# Fitting a minibinder to a Hyphomicrobiales adhesin

How can a small helical protein grip a surface that mixes charged, polar and greasy groups? The site on this Hyphomicrobiales adhesin sets acidic D43, E67, D84 and E108 alongside basic R143, aromatic Y33, nonpolar side chains and exposed backbone. Covering polar groups strips away their water, a cost that a binder must repay with well-placed partners.

Target sequence: MSDIMKTAALALAVVAPVSAMAAQSSLDGVYAYYQANTAAEMDRGPRNDADCRKFLASGLYKRDESEHLKIVGDRWDDNQDVSDVTGNVELGQGRGNVTPFTINVESEAADGTGDGITPAKGTVTRNGKLAISITIEGGQGRRMLHYCKVD

Starting binder, 92 residues: MIPELKEQVEKIIDKNGADMQKVILFHHIFKNVAGLGNKKAFEKRTSEVLKAIDEVIANPKSEETRRDAIKLKELFLRLVKEVEKEEEARRQ

In silico complex, binder last:
């Protein structure tokens, strides 16, 4: 019986110490823009997968109305003419659950004359298998986008 | 002025919670584009917040929520004006 407790504790330690094991789960998927019932919860984003499951099961998520982000390999696409995160992404070396990235953001120019390409950098933070938060750094500051994997 | 207006807007939104659910969403998205210098994105997200507020005014859960939404609209319009002024100054 004591060996079972030692094994369980060791297994937990193996799961916990390096997010590189979580990086075996590709970011690939379709994500819905996170919603919650207060501004504070929206700003904080989903803390874990339970927050995502609550959002996705609520009336706040509607597949035909929610904004989605699609990730396939190095390609991120938020399906917006004026986009924060559509482009080809280069992931850097992660630390814990945070992975830095660079992107050339493809977005419609502000004056409507066509698509522009703007270099940016940021981080993607995995708060679980479903819950991610993306920061974009550039221009006048940092912006934060929160998503829940829907597939 | 802008930080104070942001705080007043958020206080009303949070007081009403789910009774202003679309306002919560679109205001959060508006905050992400305010200050980025993309006029088209700013105008789109501003319009979405105003529409969501107007929907609350038209069909509020309570009279208090309706009064709060009317006050919120006034505060939000002032916030938008101040952000536009700041963004215009940066382009100059």
């Amino acid at each position: 019986m004591s060996d079972i407790m030692k094994t369980a504790a060791l297994a937990l330690a193996v799961v916990a110490p390096v997010s590189a094991m979580a990086a075996q789960s590709s970011l690939d998927g379709v994500y819905a823009y996170y919603q919650a019932n207060t501004a504070a919860e929206m700003d904080r984003g989903p803390r874990n997968d339970a927050d995502c499951r609550k959002f996705l099961a609520s009336g706040l998520y509607k597949r035909d109305e929610s904004e989605h982000l699609k990730i396939v390999g190095d390609r991120w696409d938020d399906n917006q003419d004026v986009s924060d995160v559509t482009g080809n992404v280069e992931l850097g070396q992660g630390r814990g659950n945070v992975t830095p990235f660079t992107i050339n953001v493809e977005s419609e120019a502000a004056d409507g004359t066509g698509d522009g390409i703007t270099p940016a950098k940021g981080t993607v933070t995995r708060n679980g298998k479903l819950a991610i938060s993306i920061t974009i750094e550039g221009g006048q500051g940092r912006r934060m986008l929160h998503y829940c994997k829907v597939d | 002025m802008i930080p104070e207006l942001k705080e007043q807007v958020e206080k009303i939104i949070d007081k009403n919670g789910a009774d202003m659910q679309k306002v919560i969403l679109f205001h959060h998205i508006f905050k992400n584009v305010a200050g980025l210098g993309n006029k088209k994105a700013f105008e789109k997200r501003t319009s979405e917040v105003l529409k969501a507020i107007d929907e609350v005014i038209a069909n509020p859960k309570s009279e208090e929520t309706r009064r709060d939404a009317i006050k919120l609209k006034e505060l939000f319009l002032r916030l938008v004006k101040e952000v536009e002024k700041e963004e215009e100054a940066r382009r100059q």

All structures and effects here are computed from models of the interface, not measured. Each mutant edits the binder and is compared with the reference, the best design so far.

## 1. I24S+R90Y

Problem: I24, in helix 2, packs against target N37, while R90, in helix 4, grazes target Q140. What do serine and tyrosine do here?

Solution: Predicted affinity decreases. The model cannot place this mutant with confidence, so its contacts are unknown and neither edit can be singled out.

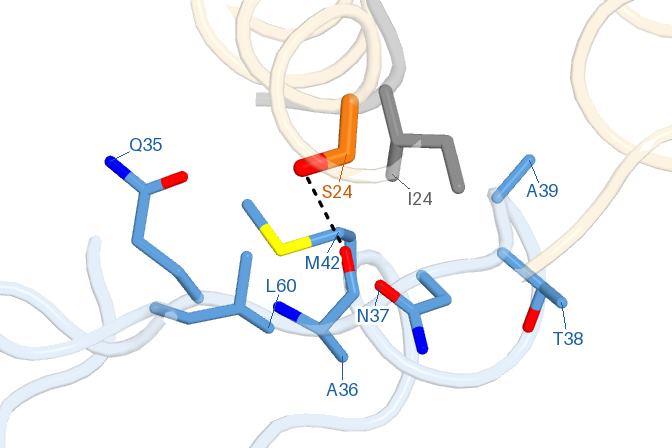
I24S near target N37, T38 and M42, with the old side chain gray, the new one orange and target residues blue. In every panel, a dashed line is a polar contact in that particular model; a bond that most other predictions lack is treated as absent in the text.

## 2. N32Q+A41K

Problem: N32, in helix 2, hydrogen-bonds to target Y33 and the M144 backbone. A41, in helix 3, rests on target V82. How do longer side chains fare?

Solution: Predicted affinity increases, and this mutant becomes the reference. Q32 keeps the backbone bond and packs on target R143, though it loses Y33. K41 forms a salt bridge with target D84, a plausible source of gain, but the edits are not tested apart.

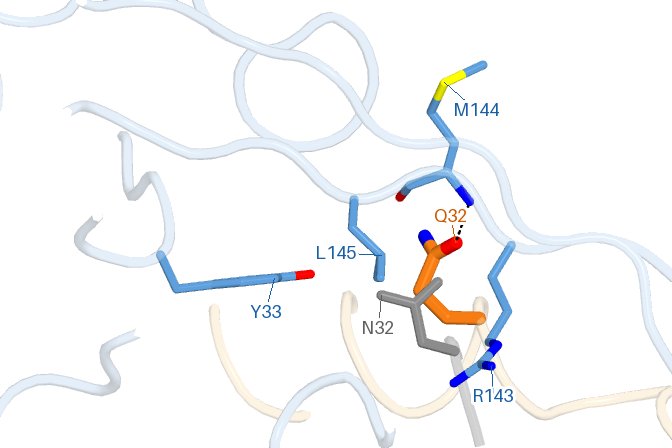
N32Q beside target Y33, R143 and M144.

## 3. I24F

Problem: I24 now lies against target N37 and T38. What happens with an aromatic ring?

Solution: Predicted affinity decreases sharply, and the pose is unreliable. Taken with the serine mutant, this tentatively suggests a space suited to a medium-sized aliphatic group.

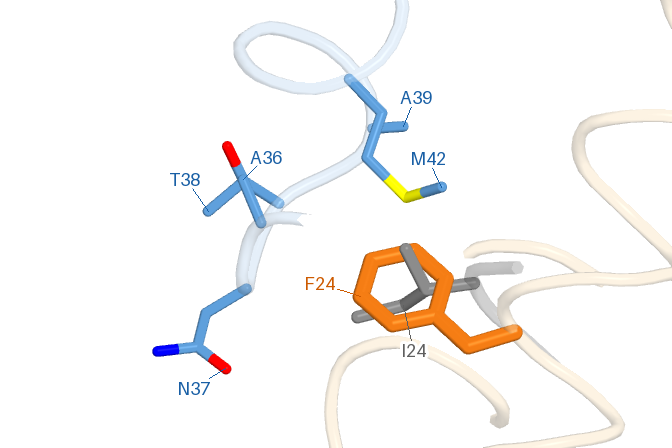
I24F near target N37, T38 and M42.

## 4. I29R+L36M

Problem: I29, in helix 2, touches target V82, and loop residue L36 touches target G141. What follows from arginine and methionine?

Solution: A large increase in predicted affinity makes this the reference. R29 packs on target Y33 and forms salt bridges with E67 and D84. M36 meets target Q140, and Q32 gains a hydrogen bond to target Y33. Pairing with the acids probably helps, although M36 may contribute.

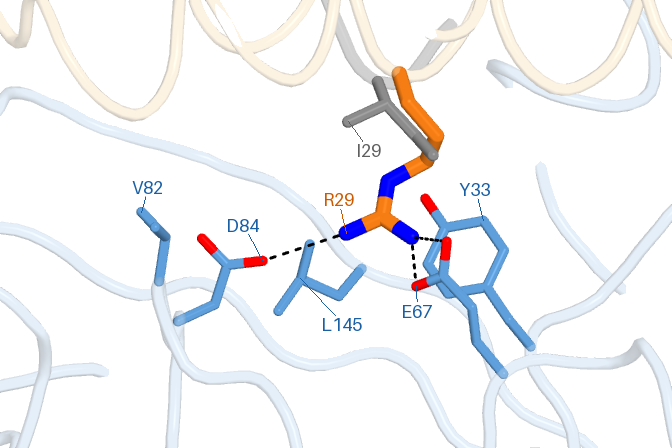
I29R among target Y33, E67, V82 and D84.

## 5. R29K

Problem: R29 links target E67 and D84. Is lysine equivalent?

Solution: Predicted affinity decreases steeply. K29 retains target Y33 and E67 but loses D84, and Q32's bond to target Y33 disappears. Arginine's broad guanidinium group apparently spans the acids as lysine's compact amine cannot.

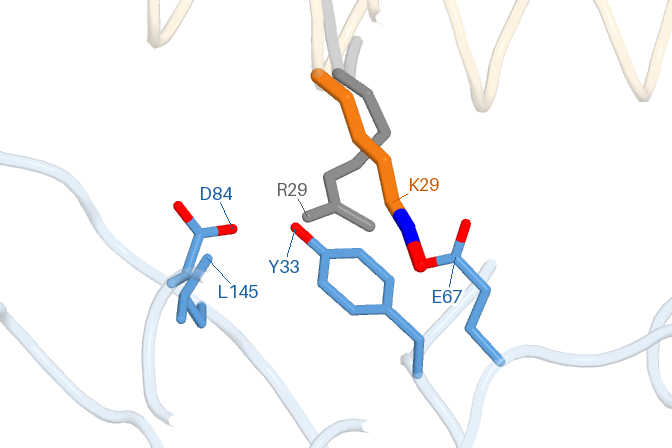
R29K with target Y33, E67 and D84.

## 6. K22D+K40R

Problem: K22, in helix 2, brushes target E65. K40, in helix 3, pairs with target E108 and packs on A110. How do a charge reversal and a charge-preserving swap combine?

Solution: The result is a large decrease in predicted affinity. D22 has no lasting contact, R40 keeps target E108 and shifts onto G112, and Q32 loses its bond to target Y33. An aspartate near target E65 may be repelled, but either edit could be responsible.

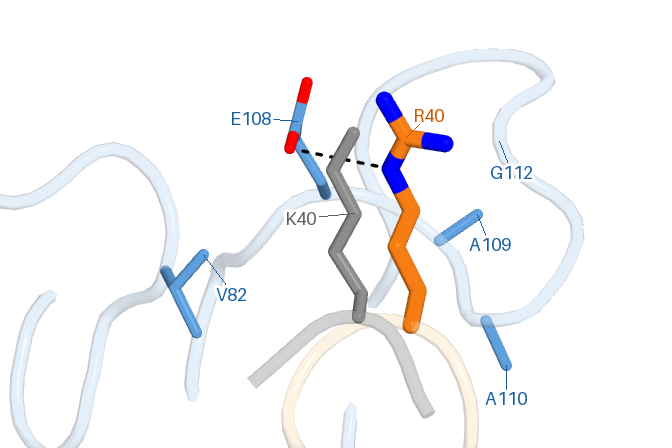
K40R near target E108, A110 and G112.

## 7. K6I

Problem: K6, in helix 1, makes no lasting contact with the target. Does isoleucine change anything?

Solution: Predicted affinity increases, so K6I joins the reference. I6 also stays clear of the target, while I24 gains packing on target M42. Any effect is presumably indirect, and the contacts do not establish how it arises.

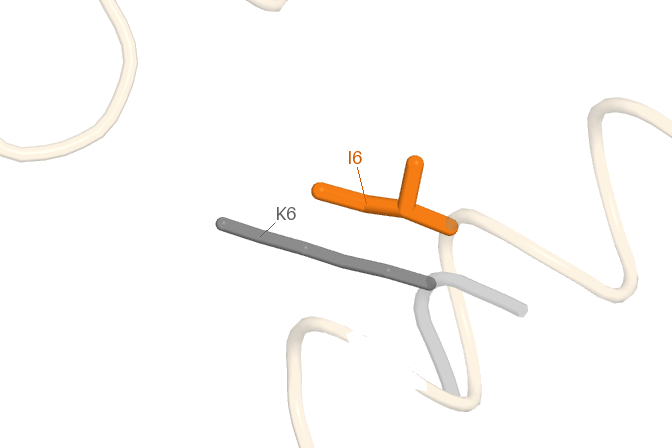
K6I, with no target residue close enough to draw.

## 8. Q21V+Q32I

Problem: Q21, in helix 2, hydrogen-bonds to target Q35, N37 and the A36 backbone, and packs on L60. Q32 bonds to target Y33 and the M144 backbone. What if both become nonpolar?

Solution: Predicted affinity decreases greatly. V21 keeps only target L60, and I32 packs on target R143 and L145. The added packing seemingly cannot repay the lost hydrogen bonds.

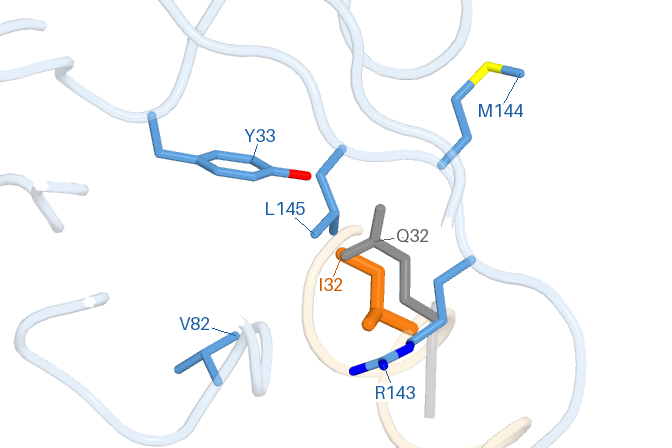
Q32I beside target Y33, R143, M144 and L145.

## 9. R29Q+K41R

Problem: R29 pairs with target E67 and D84. K41 meets target V82, the S83 backbone and D84, close to like-charged R143. What do glutamine and arginine bring?

Solution: Here predicted affinity decreases. R41 reproduces lysine's contacts, whereas neutral Q29 only skims target Y33 and E67, so the lost salt bridges are the likelier cause. The contacts do not explain why R29K costs more.

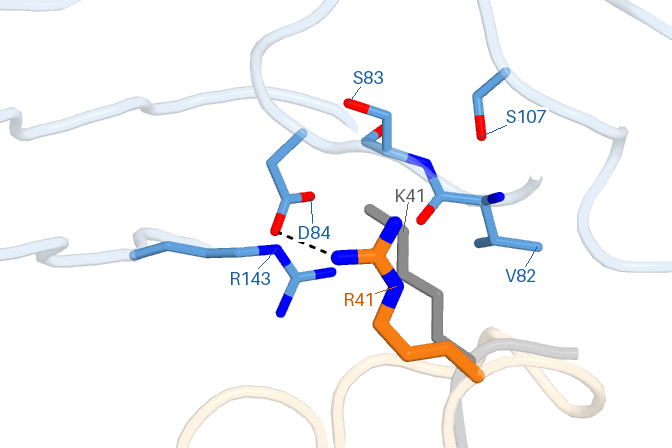
K41R near target V82, S83, D84 and R143.

## 10. Q21G+R45E

Problem: Q21 bonds to the target's Q35–N37 loop, and R45, in helix 3, forms a salt bridge with target E67. How do glycine and glutamate compare?

Solution: A steep decrease in predicted affinity follows. G21 loses steady contact, E45 merely grazes target V82, and R29 loses target D84. Both edits remove polar partners, so either may account for it.

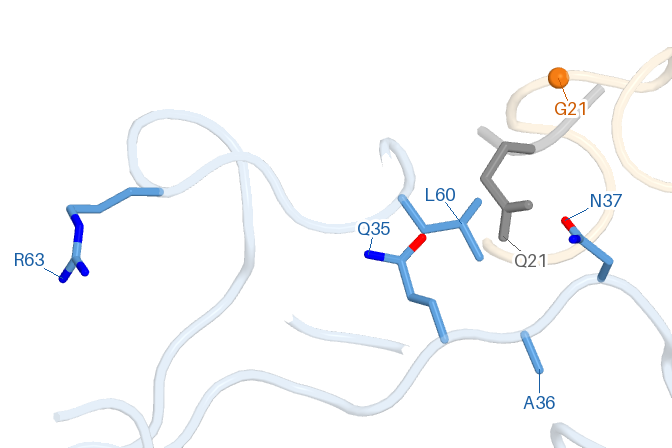
Q21G beside target Q35, A36, N37 and L60.

## 11. E10M+R45N

Problem: E10, in helix 1, packs on target A39 near like-charged D43, while R45 pairs with target E67. What does neutralizing both do?

Solution: Predicted affinity decreases strongly. M10 still touches target A39, but N45 has no stable partner, the pose shifts, and helix 2 loses its packing on target E65. The missing salt bridge may matter, as may the edit at position 10.

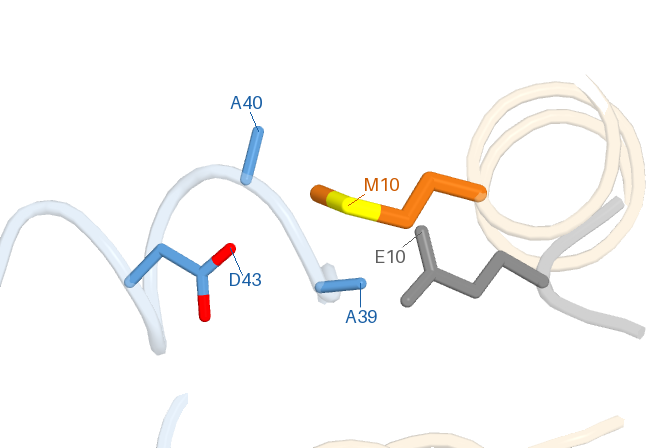
E10M near target A39, A40 and D43.

## 12. Q21V

Problem: Q21 combines hydrogen bonds to the target's Q35–N37 loop with packing on L60. How does valine fare on its own?

Solution: Predicted affinity again decreases sharply, even with Q32 intact. V21 retains target L60 but none of the hydrogen bonds. Like the glycine mutant, this points to glutamine's amide as an anchor.

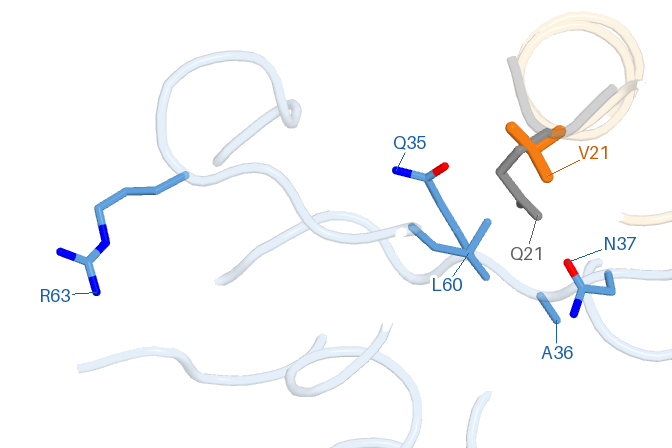
Q21V with target Q35, A36, N37 and L60.

## 13. F26M

Problem: F26, in helix 2, packs against target E65. What does a flexible methionine do there?

Solution: Predicted affinity decreases. M26 still touches target E65, and L25 gains target Y33, so the contacts leave the loss unexplained.

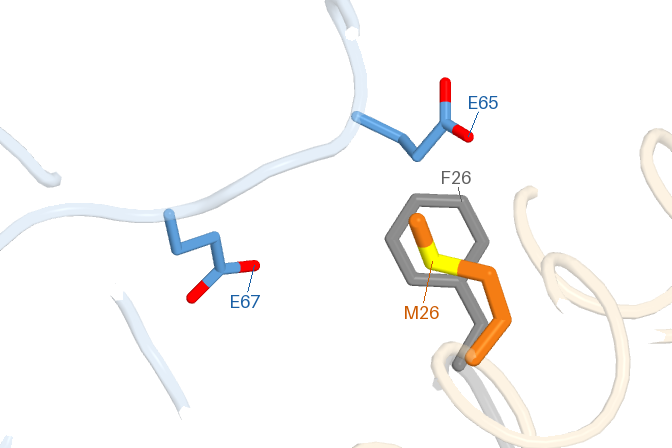
F26M near target E65 and E67.

## 14. L25F

Problem: L25, in helix 2, lies on target Q35 and E65. What is the effect of a larger side chain?

Solution: Predicted affinity is essentially unchanged, and the reference keeps leucine. F25 reaches target Y33, Q35, M42 and E67 but leaves E65, while I24 loses target M42. Gains and losses may cancel.

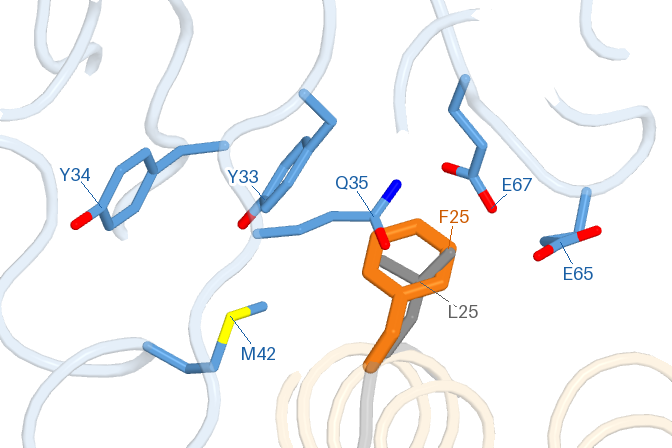
L25F among target Y33, Q35, M42, E65 and E67.

## 15. E10Y+D14E

Problem: E10 touches target A39. D14, also in helix 1, packs on target T38 and hydrogen-bonds to the A39 backbone. What if both grow?

Solution: The decrease in predicted affinity is large. Y10 stays on target A39, but E14 holds no steady contact. Aspartate's shorter reach may suit that backbone bond, though tyrosine could also disturb it.

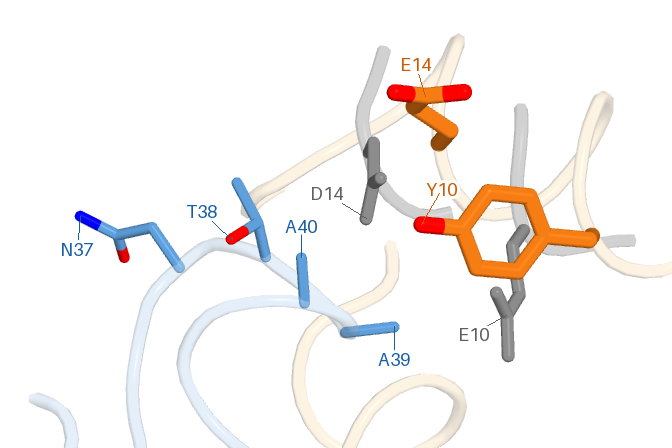
E10Y+D14E beside target N37, T38, A39 and A40.

## 16. K31R

Problem: K31, in helix 2, forms a salt bridge with target D43. How does arginine compare?

Solution: Predicted affinity decreases. R31 keeps the bridge, and H28 even gains contacts with target M42 and D43, so the contacts offer no clear cause.

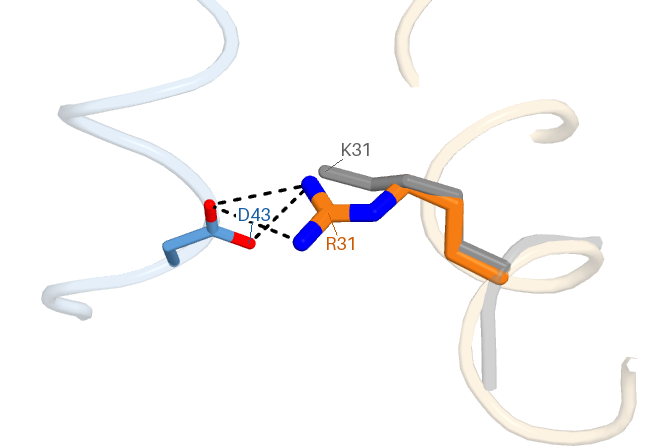
K31R with target D43.

## 17. E10F

Problem: E10 rests on target A39, near the negative charge of D43. What does phenylalanine alone do?

Solution: Predicted affinity decreases greatly. F10 still meets target A39, but D14 loses its hold on target T38 and the A39 backbone. Every mutant with a larger or greasier residue here fares badly, suggesting that such groups unsettle how helix 1 sits.

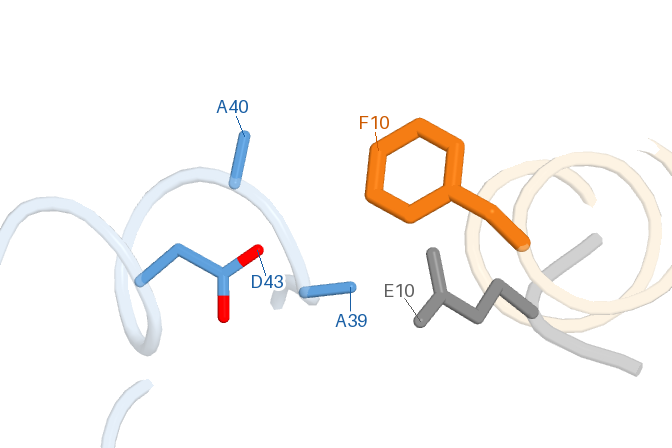
E10F near target A39, A40 and D43.

## The overall best design

Mutant 7 is the best, carrying K6I+I29R+N32Q+L36M+A41K. Its predicted affinity is far above that of the start, and its interface is modelled with confidence.

Final sequence: MIPELIEQVEKIIDKNGADMQKVILFHHRFKQVAGMGNKKKFEKRTSEVLKAIDEVIANPKSEETRRDAIKLKELFLRLVKEVEKEEEARRQ

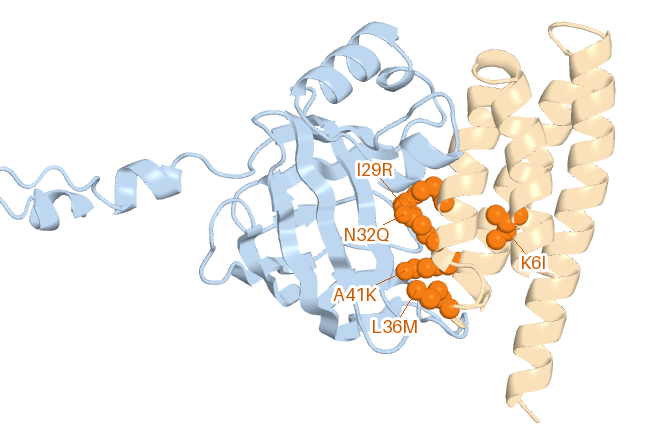
The final complex, with the target pale blue, the binder pale orange and side chains that differ from the start as orange spheres.

## What this target wants

The predictions favor positive side chains facing the target's acids: arginine at binder position 29 spanning E67 and D84, and lysine at 31 facing D43. Binder K40, K41 and R45 pair with target E108, D84 and E67 respectively, though none is tested alone.

They also favor hydrogen-bond partners, above all binder Q21 against the target's Q35–N37 loop. Binder D14 bonds to the target's A39 backbone, H28 to Y33 and D43, and Q32 to Y33 and the M144 backbone. For packing, the models prefer isoleucine at binder position 24 and phenylalanine at 26, and accept leucine or phenylalanine at 25. Away from the interface, isoleucine outperforms lysine at 6.

The predictions discourage trading hydrogen bonds for nonpolar contact, placing aromatic rings at binder positions 10 or 24, and treating lysine and arginine as interchangeable.